Substitutions in a minibinder against a Cuscuta Copia-like domain protein

The surface covered by the binder comprised two helical stretches and their neighboring loops, where tyrosines and aliphatic side chains lay among charged residues. It belonged to the retrotransposon Copia-like N-terminal domain-containing protein of Cuscuta subgen. Cuscuta. All structures and effects on binding were computed, and none was tested by experiment.

Target sequence: MSNSQSSNVPKNERRKVNDPGSPYFLHSFDIPGLNICGITLRGKENYREWSIVMRNAFRAKWKLGFLDGSITISEDKSGIEDWYTVNSMAVGWLMTSIEPTLRHTIAYMDSVHELWKEKICT

Starting minibinder, 78 residues: SDDDEAGDGSPESLRIILAAHRSLQRMYRSIARSPDPEAAVRAHRDEIDELRRTLRRNRVRLPAAMRRRLDRLARAAQ

Predicted starting complex, target first:
């Protein structure tokens, strides 16, 4: 009778966002409005410090691969959704740490990797 | 009836979703690199419209975040 308690998850229905050992895993306290590094980017004068602390914050959340681009979009439907879920959360984390008056210069960036790579403070 | 499930998981739908992702990524990158992002958005208007028509014609539902990205571009291109 208690076999219904088993954690048999069909392989094709297993969501990476639900696997604690996965870089896709999101804790209940991971919200998009959170400033995960505690520093607000104000411009070029504090960019280096902000970038170092932000990279370490992503590492601590096991999300560095989204930031540096080593985790790319999946080629199956559930994986595409999982990737967009985490990428959107990560964009929210970066945007929340950026001074609002600077956000207009990055309004058209929708990938956390591209946001990180190309346009902040340039 | 498992084989009859029309769905977001079909090989055709998946190809269209991935193509849309590549198109969105390319357009957003092009706009972000432009010295005049507002003009660059408008320059993509036909591509945005064709992408939206393709999704409608094929009855493909994008992941919610991807759909928001496309809708944002479409509004900005008006």
């Amino acid at each position: 009778m208690s076999n219904s308690q088993s954690s048999n998850v069909p392989k094709n229905e297993r969501r990476k966002v639900n696997d604690p050992g996965s870089p896709y895993f999101l804790h209940s306290f991971d919200i998009p409005g959170l400033n995960i590094c505690g520093i607000t980017l104000r411009g070029k004068e504090n960019y280096r410090e902000w970038s170092i602390v932000m990279r370490n914050a992503f590492r601590a959340k096991w999300k560095l691969g989204f930031l540096d681009g080593s985790i790319t979009i999946s080629e199956d439907k559930s994986g595409i959704e999982d990737w967009y879920t985490v990428n959107s959360m990560a964009v929210g984390w970066l945007m929340t740490s950026i001074e609002p008056t600077l956000r207009h210069t990055i309004a058209y960036m929708d990938s956390v990797h591209e946001l990180w790579k190309e346009k902040i403070c340039t | 009836s498992d084989d009859d499930e029309a769905g977001d998981g079909s090989p055709e739908s998946l190809r269209i979703i991935l193509a849309a992702h590549r198109s969105l990524q390319r357009m957003y990158r092009s706009i972000a690199r432009s010295p005049d992002p507002e003009a660059a958005v408008r320059a993509h208007r036909d591509e945005i419209d064709e992408l939206r028509r393709t999704l409608r014609r094929n009855r493909v539902r994008l992941p919610a975040a991807m759909r928001r990205r496309l809708d944002r571009l479409a509004r900005a291109a008006q």

Each trial was made from, and compared with, the best design up to that point, called the parent sequence. Target residues are labeled as such, and all others belong to the binder.

Trial 1 combined P37->A in helix 3 with M66->Q in helix 4. P37 had rested against target Y108, and M66 against target Y84. The variant ranked lower and was dropped. Both contacts survived, and Q66 added a hydrogen bond to target Y84, while D8 lost its salt bridge to target K77. A polar amide may have suited the aromatic ring less well than methionine, although neither substitution was isolated.

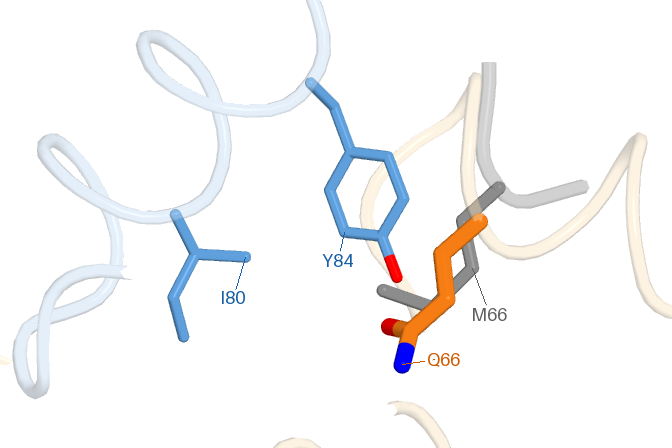
M66->Q beside target I80 and Y84, with the old side chain gray, the new one orange and target residues blue. Throughout, dashed lines are the polar contacts of just the one model drawn; the description keeps to bonds found in a majority of the models.

Trial 2 introduced L14->W in helix 2, P63->K in a loop and A65->L in helix 4. The original residues had touched target K77, E81 and Y84, respectively. The combination was predicted to be severely damaging. The binder could not be placed reliably, so contacts offered no explanation, though three larger side chains may have crowded the interface.

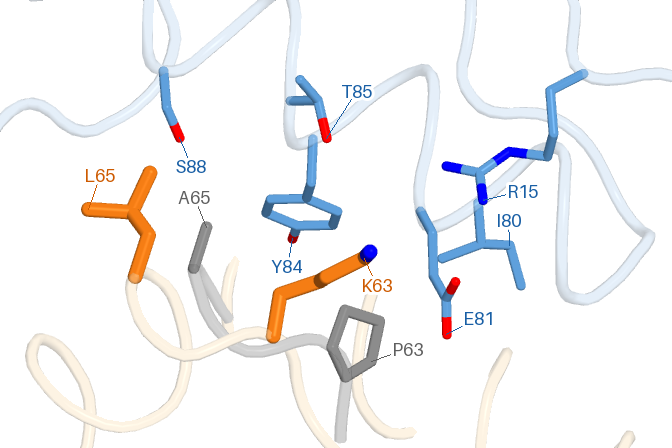
P63->K and A65->L, overlaid on the earlier pose, near target I80, E81, Y84 and T85.

Trial 3 paired L18->M with M66->F. L18, in helix 2, had lain against target E75 and I80, and M66 against target Y84. This design ranked far worse, and its binding geometry was uncertain. Both replacements were hydrophobic, suggesting that shape mattered at one or both positions.

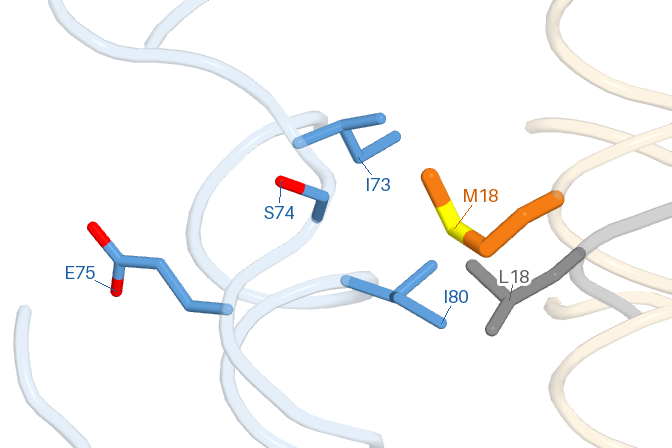
L18->M with target I73, E75 and I80.

In trial 4, P63->M and M66->E replaced the residues touching target E81 and Y84, respectively. The pair was expected to hurt binding greatly, and no dependable complex emerged. Removing proline may have loosened the loop before helix 4, while glutamate would bring a charge to a packing position.

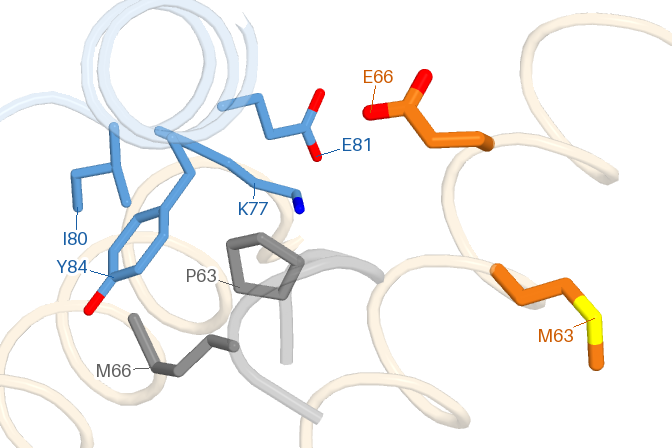
P63->M and M66->E, overlaid on the earlier pose, near target K77, I80, E81 and Y84.

Trial 5 made R29->K in helix 2 and R69->I in helix 4. The arginines had formed salt bridges with target E114 and D110, respectively. The variant ranked far higher and became the parent sequence. K29 lay against target E114, close to the like charge of target K117, and I69 touched both target Y84 and D110. Y28 gained contact with target M109, S111 and E114 while leaving target Y108, and D8 lost its bridge to target K77. Broader packing plausibly outweighed the lost salt bridges, but the credit could not be divided between the substitutions.

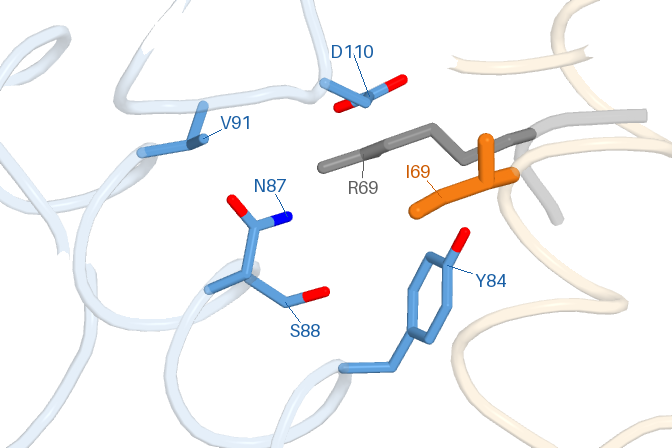
R69->I among target Y84, N87, S88 and D110.

Trial 6 tested K29->E, I69->L and R72->L. K29 had touched target E114, I69 had spanned target Y84 and D110, and R72 in helix 4 had formed a salt bridge with target D110. The result ranked much lower, without a trustworthy placement. Possible causes included repulsion between E29 and target E114 and the removal of a positive partner for target D110.

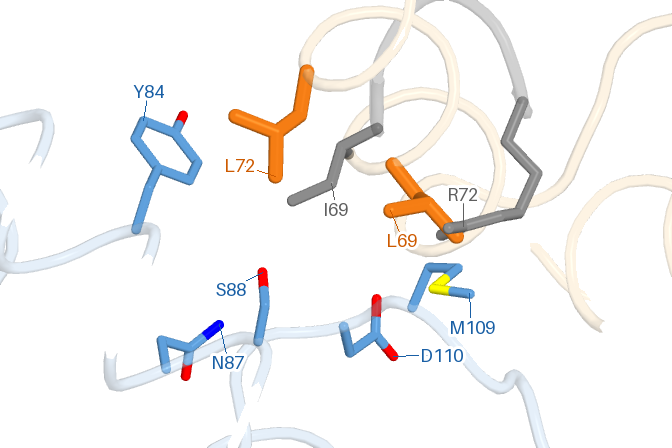
I69->L and R72->L near target Y84, M109 and D110.

Trial 7 brought together H21->E and A65->W. H21, in helix 2, had contacted target I73, W83 and Y84 and hydrogen bonded to that tyrosine, which A65 also touched. The substitutions were predicted to be highly damaging and left the binder's position unresolved. Glutamate probably could not reproduce the packing of the histidine ring, and tryptophan may have been too bulky.

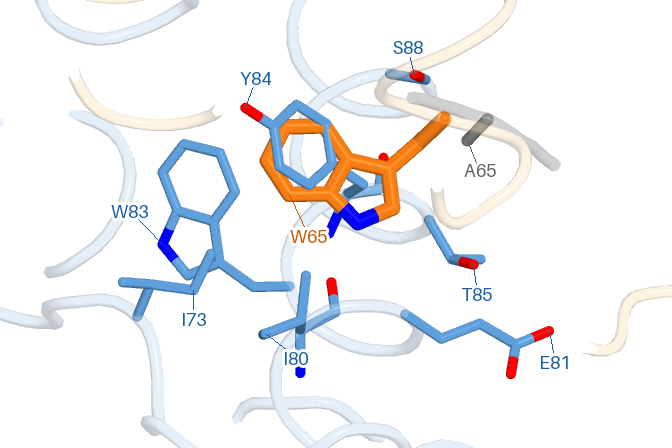
A65->W, overlaid on the earlier pose, near target E81, Y84, T85 and S88.

Trial 8 comprised L14->E and Y28->F in helix 2 and A76->V in helix 4. L14 had touched target D76 and K77; Y28, target M109, D110, S111 and E114; and A76, target Y108. The set was predicted to be strongly advantageous, and all three entered the parent sequence. E14 made no lasting contact, V76 stayed against target Y108, and F28 met target Y84, D110 and S111. Target Y84 also gained packing from L24 and a hydrogen bond from Q25, while H21 exchanged target W83 for target I80 and A32 left target M109. Removing the hydroxyl at position 28 may have let helix 2 settle around target Y84, although that substitution was not tested alone.

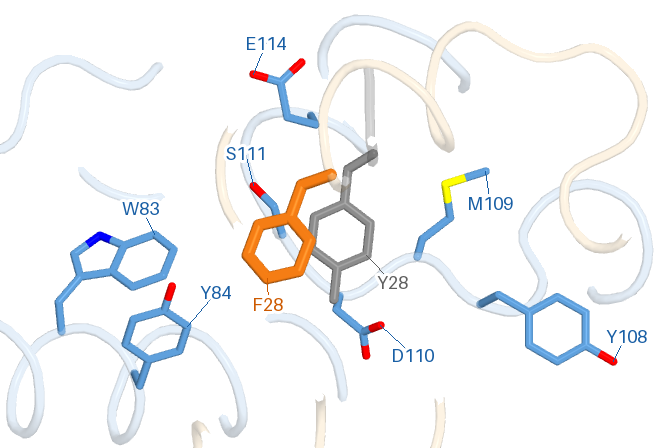
Y28->F among target Y84, M109, D110, S111 and E114.

Trial 9 applied L24->F and Q25->M to the helix 2 residues that had, respectively, leaned on and hydrogen bonded to target Y84. The variant ranked far worse and yielded no credible arrangement with the target. Methionine could not replace the amide's hydrogen bonding, and phenylalanine may have lacked room.

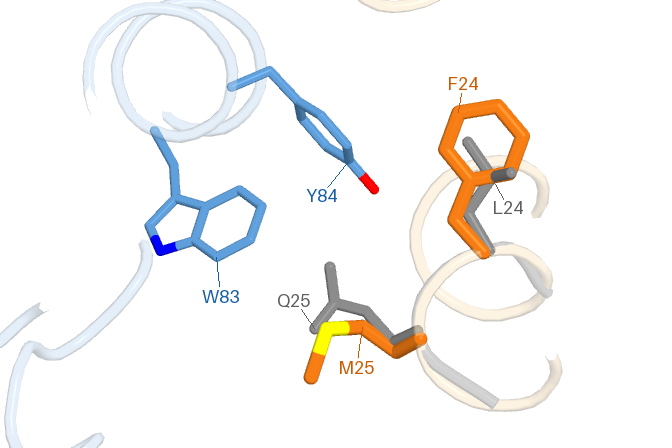
L24->F and Q25->M, overlaid on the earlier pose, beside target W83 and Y84.

Trial 10 combined Q25->R with I69->L. Q25 had hydrogen bonded to target Y84, and I69 had touched target Y84 and D110. This design ranked much lower. R25 reached target W83 and formed a salt bridge with target D110, and L69 kept the partners of isoleucine. However, L24, R25 and F28 all lacked contact with target Y84, F28 now touched target Y108 and M109, and H21 lost target I73. The new salt bridge apparently did not compensate for the disrupted packing around target Y84.

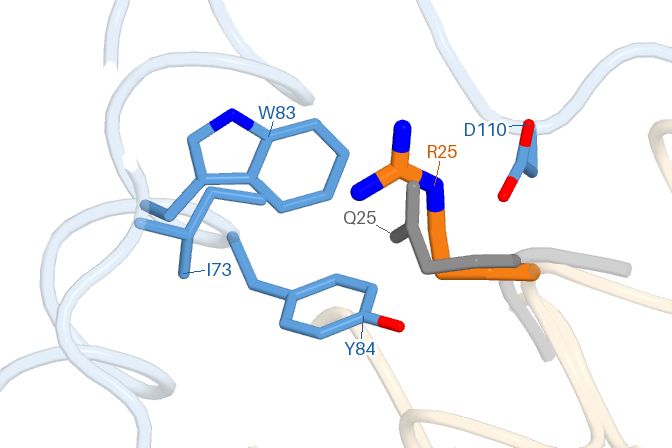
Q25->R with target I73, W83, Y84 and D110.

Trial 11 altered two loop residues through S34->E and P63->Q. S34 had made a backbone hydrogen bond to target K119, and P63 had rested on target E81. A large loss of binding was predicted, with no reliable pose to explain it. Either substitution might have changed the conformation of its loop.

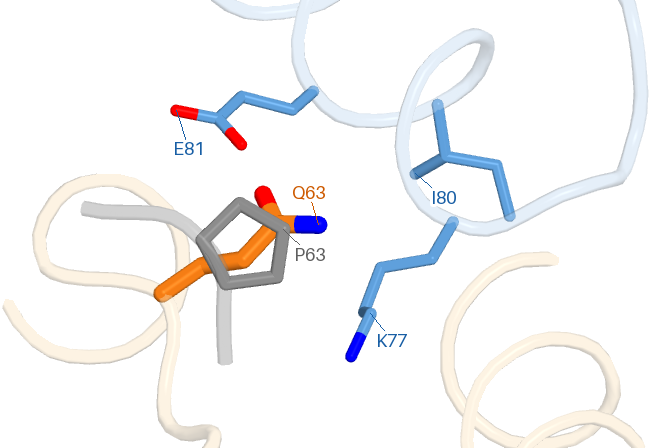
P63->Q, overlaid on the earlier pose, near target K77, I80 and E81.

Trial 12 made G7->Q in helix 1, where glycine had no persistent target contact, and V76->F, where valine had touched target Y108. The pair was predicted to be tolerated, ranking about level with the parent sequence, which was retained. Q7 found no steady partner and F76 still met target Y108, suggesting room for a larger side chain but little reward for it.

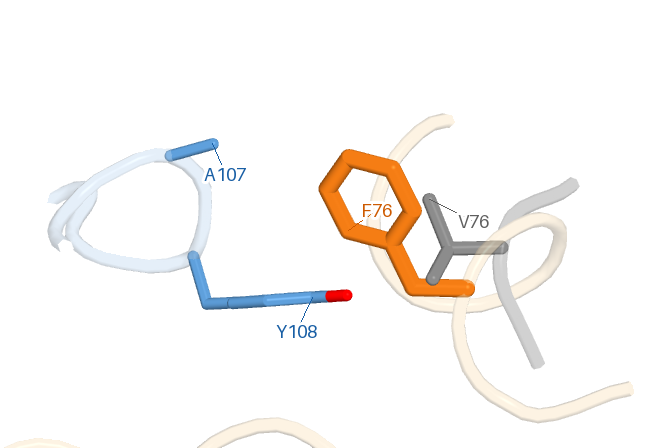
V76->F beside target A107 and Y108.

Trial 13 introduced F28->M, R42->E and M66->P. F28 had contacted target Y84, D110 and S111, M66 had touched target I80 and Y84, and R42 in helix 3 had no stable target partner. The design ranked far lower and could not be positioned with confidence. Proline may have distorted helix 4, and losing the ring at position 28 may have added to the cost.

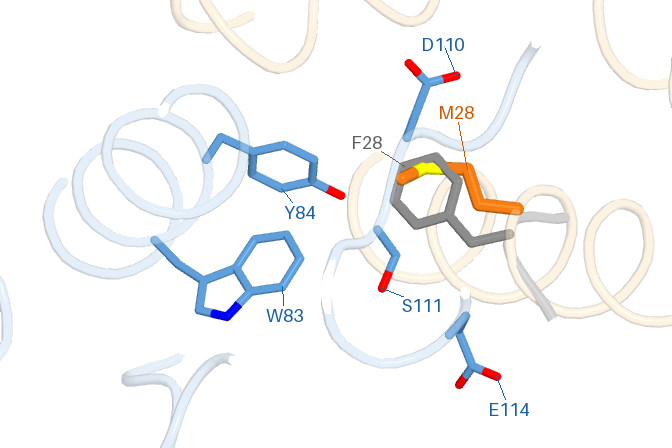
F28->M, overlaid on the earlier pose, near target Y84, D110 and S111.

In trial 14, R22->L replaced a helix 2 arginine salt-bridged to target E75, and P37->A replaced a proline lying against target M109. Together they were expected to hurt severely, and the modeled complex was unreliable. The ion pair may have mattered, although P37->A had also been part of the lower-ranked variant in trial 1.

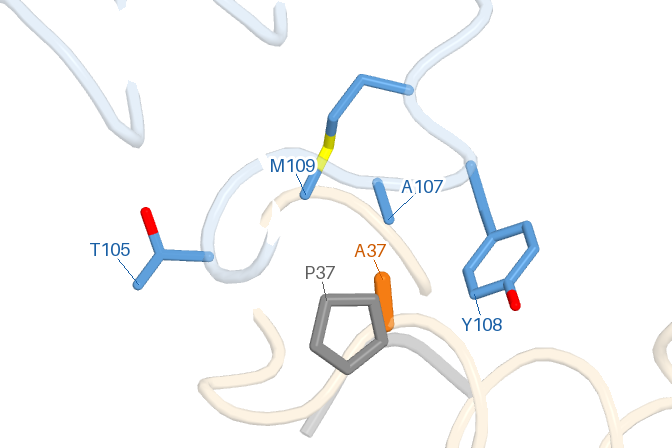
P37->A, overlaid on the earlier pose, near target A107, Y108 and M109.

Trial 15 paired D8->H, at a loop residue that had only grazed target K77, with V76->A, which restored the starting residue next to target Y108. The ranking was essentially unchanged, and the parent sequence was kept. H8 had no consistent contact, while A76 still reached target Y108. This suggested that A76->V had contributed little in trial 8.

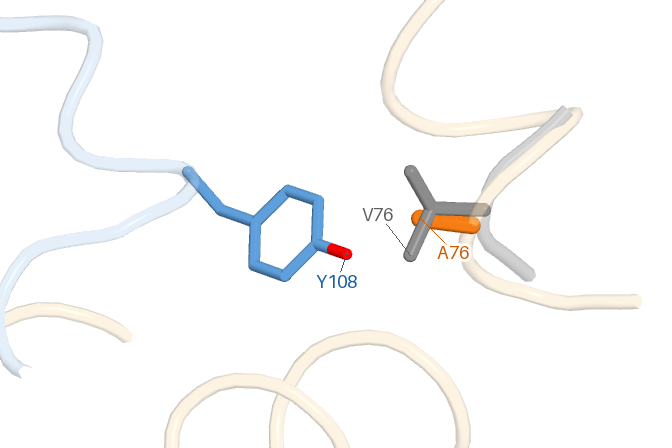
V76->A beside target Y108.

Trial 16 tested K29->E with M66->P. K29 had lain against target E114, and M66 against target I80 and Y84. The variant ranked much worse, with no well-defined binding mode. Charge repulsion and helix distortion were again plausible, but the two effects could not be separated.

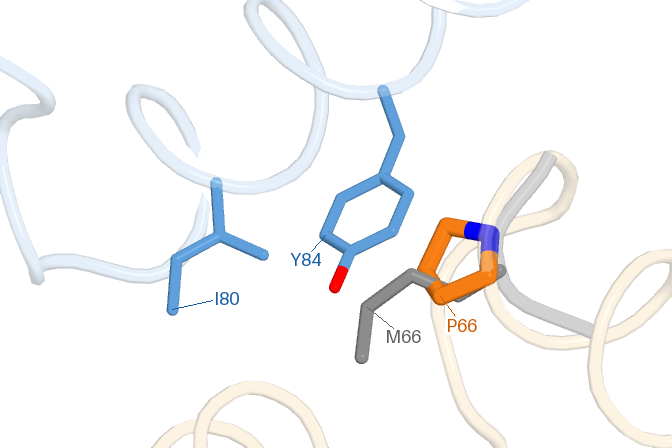
M66->P, overlaid on the earlier pose, beside target I80 and Y84.

The best design overall came from trial 8 and carried L14->E, Y28->F, R29->K, R69->I and A76->V. It ranked far better than the starting minibinder, and its interface was predicted with confidence.

Final sequence: SDDDEAGDGSPESERIILAAHRSLQRMFKSIARSPDPEAAVRAHRDEIDELRRTLRRNRVRLPAAMRRILDRLARVAQ

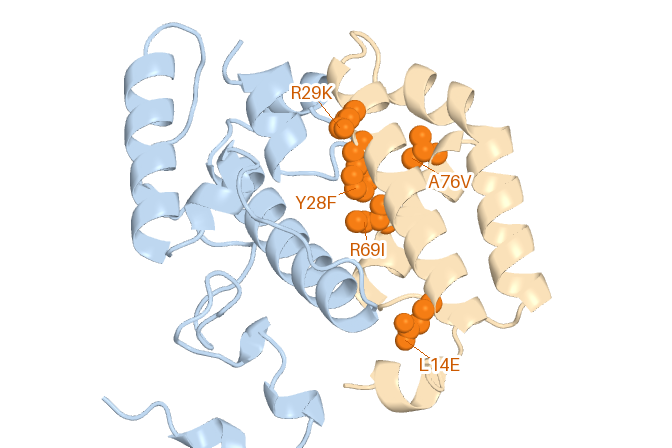
The final complex, with the target pale blue, the binder pale orange and side chains that differ from the start as orange spheres.

Taken together, the predictions favored a binder that surrounded target Y84 from two helices. Helix 2 supplied hydrogen-bonding side chains at H21 and Q25, an aliphatic one at L24 and a nonpolar ring at F28. Helix 4 supplied a small residue at A65, a flexible hydrophobic one at M66 and a branched one at I69. Around this core, I17 and L18 covered target I80, prolines 37 and 63 met target M109 and E81, and arginines 22, 33 and 72 paired with target E75, E118 and D110. Position 76 accepted alanine, valine or phenylalanine against target Y108, and positions 7 and 8 appeared permissive.

The predictions disfavored variants that placed glutamate at position 21, 29 or 66, added bulk at 24 or 65, or replaced Q25, P37, P63 or M66. Because substitutions always came in groups, each of these preferences remained an inference. Overall, the models favored close packing around target Y84 over salt bridges made at its expense.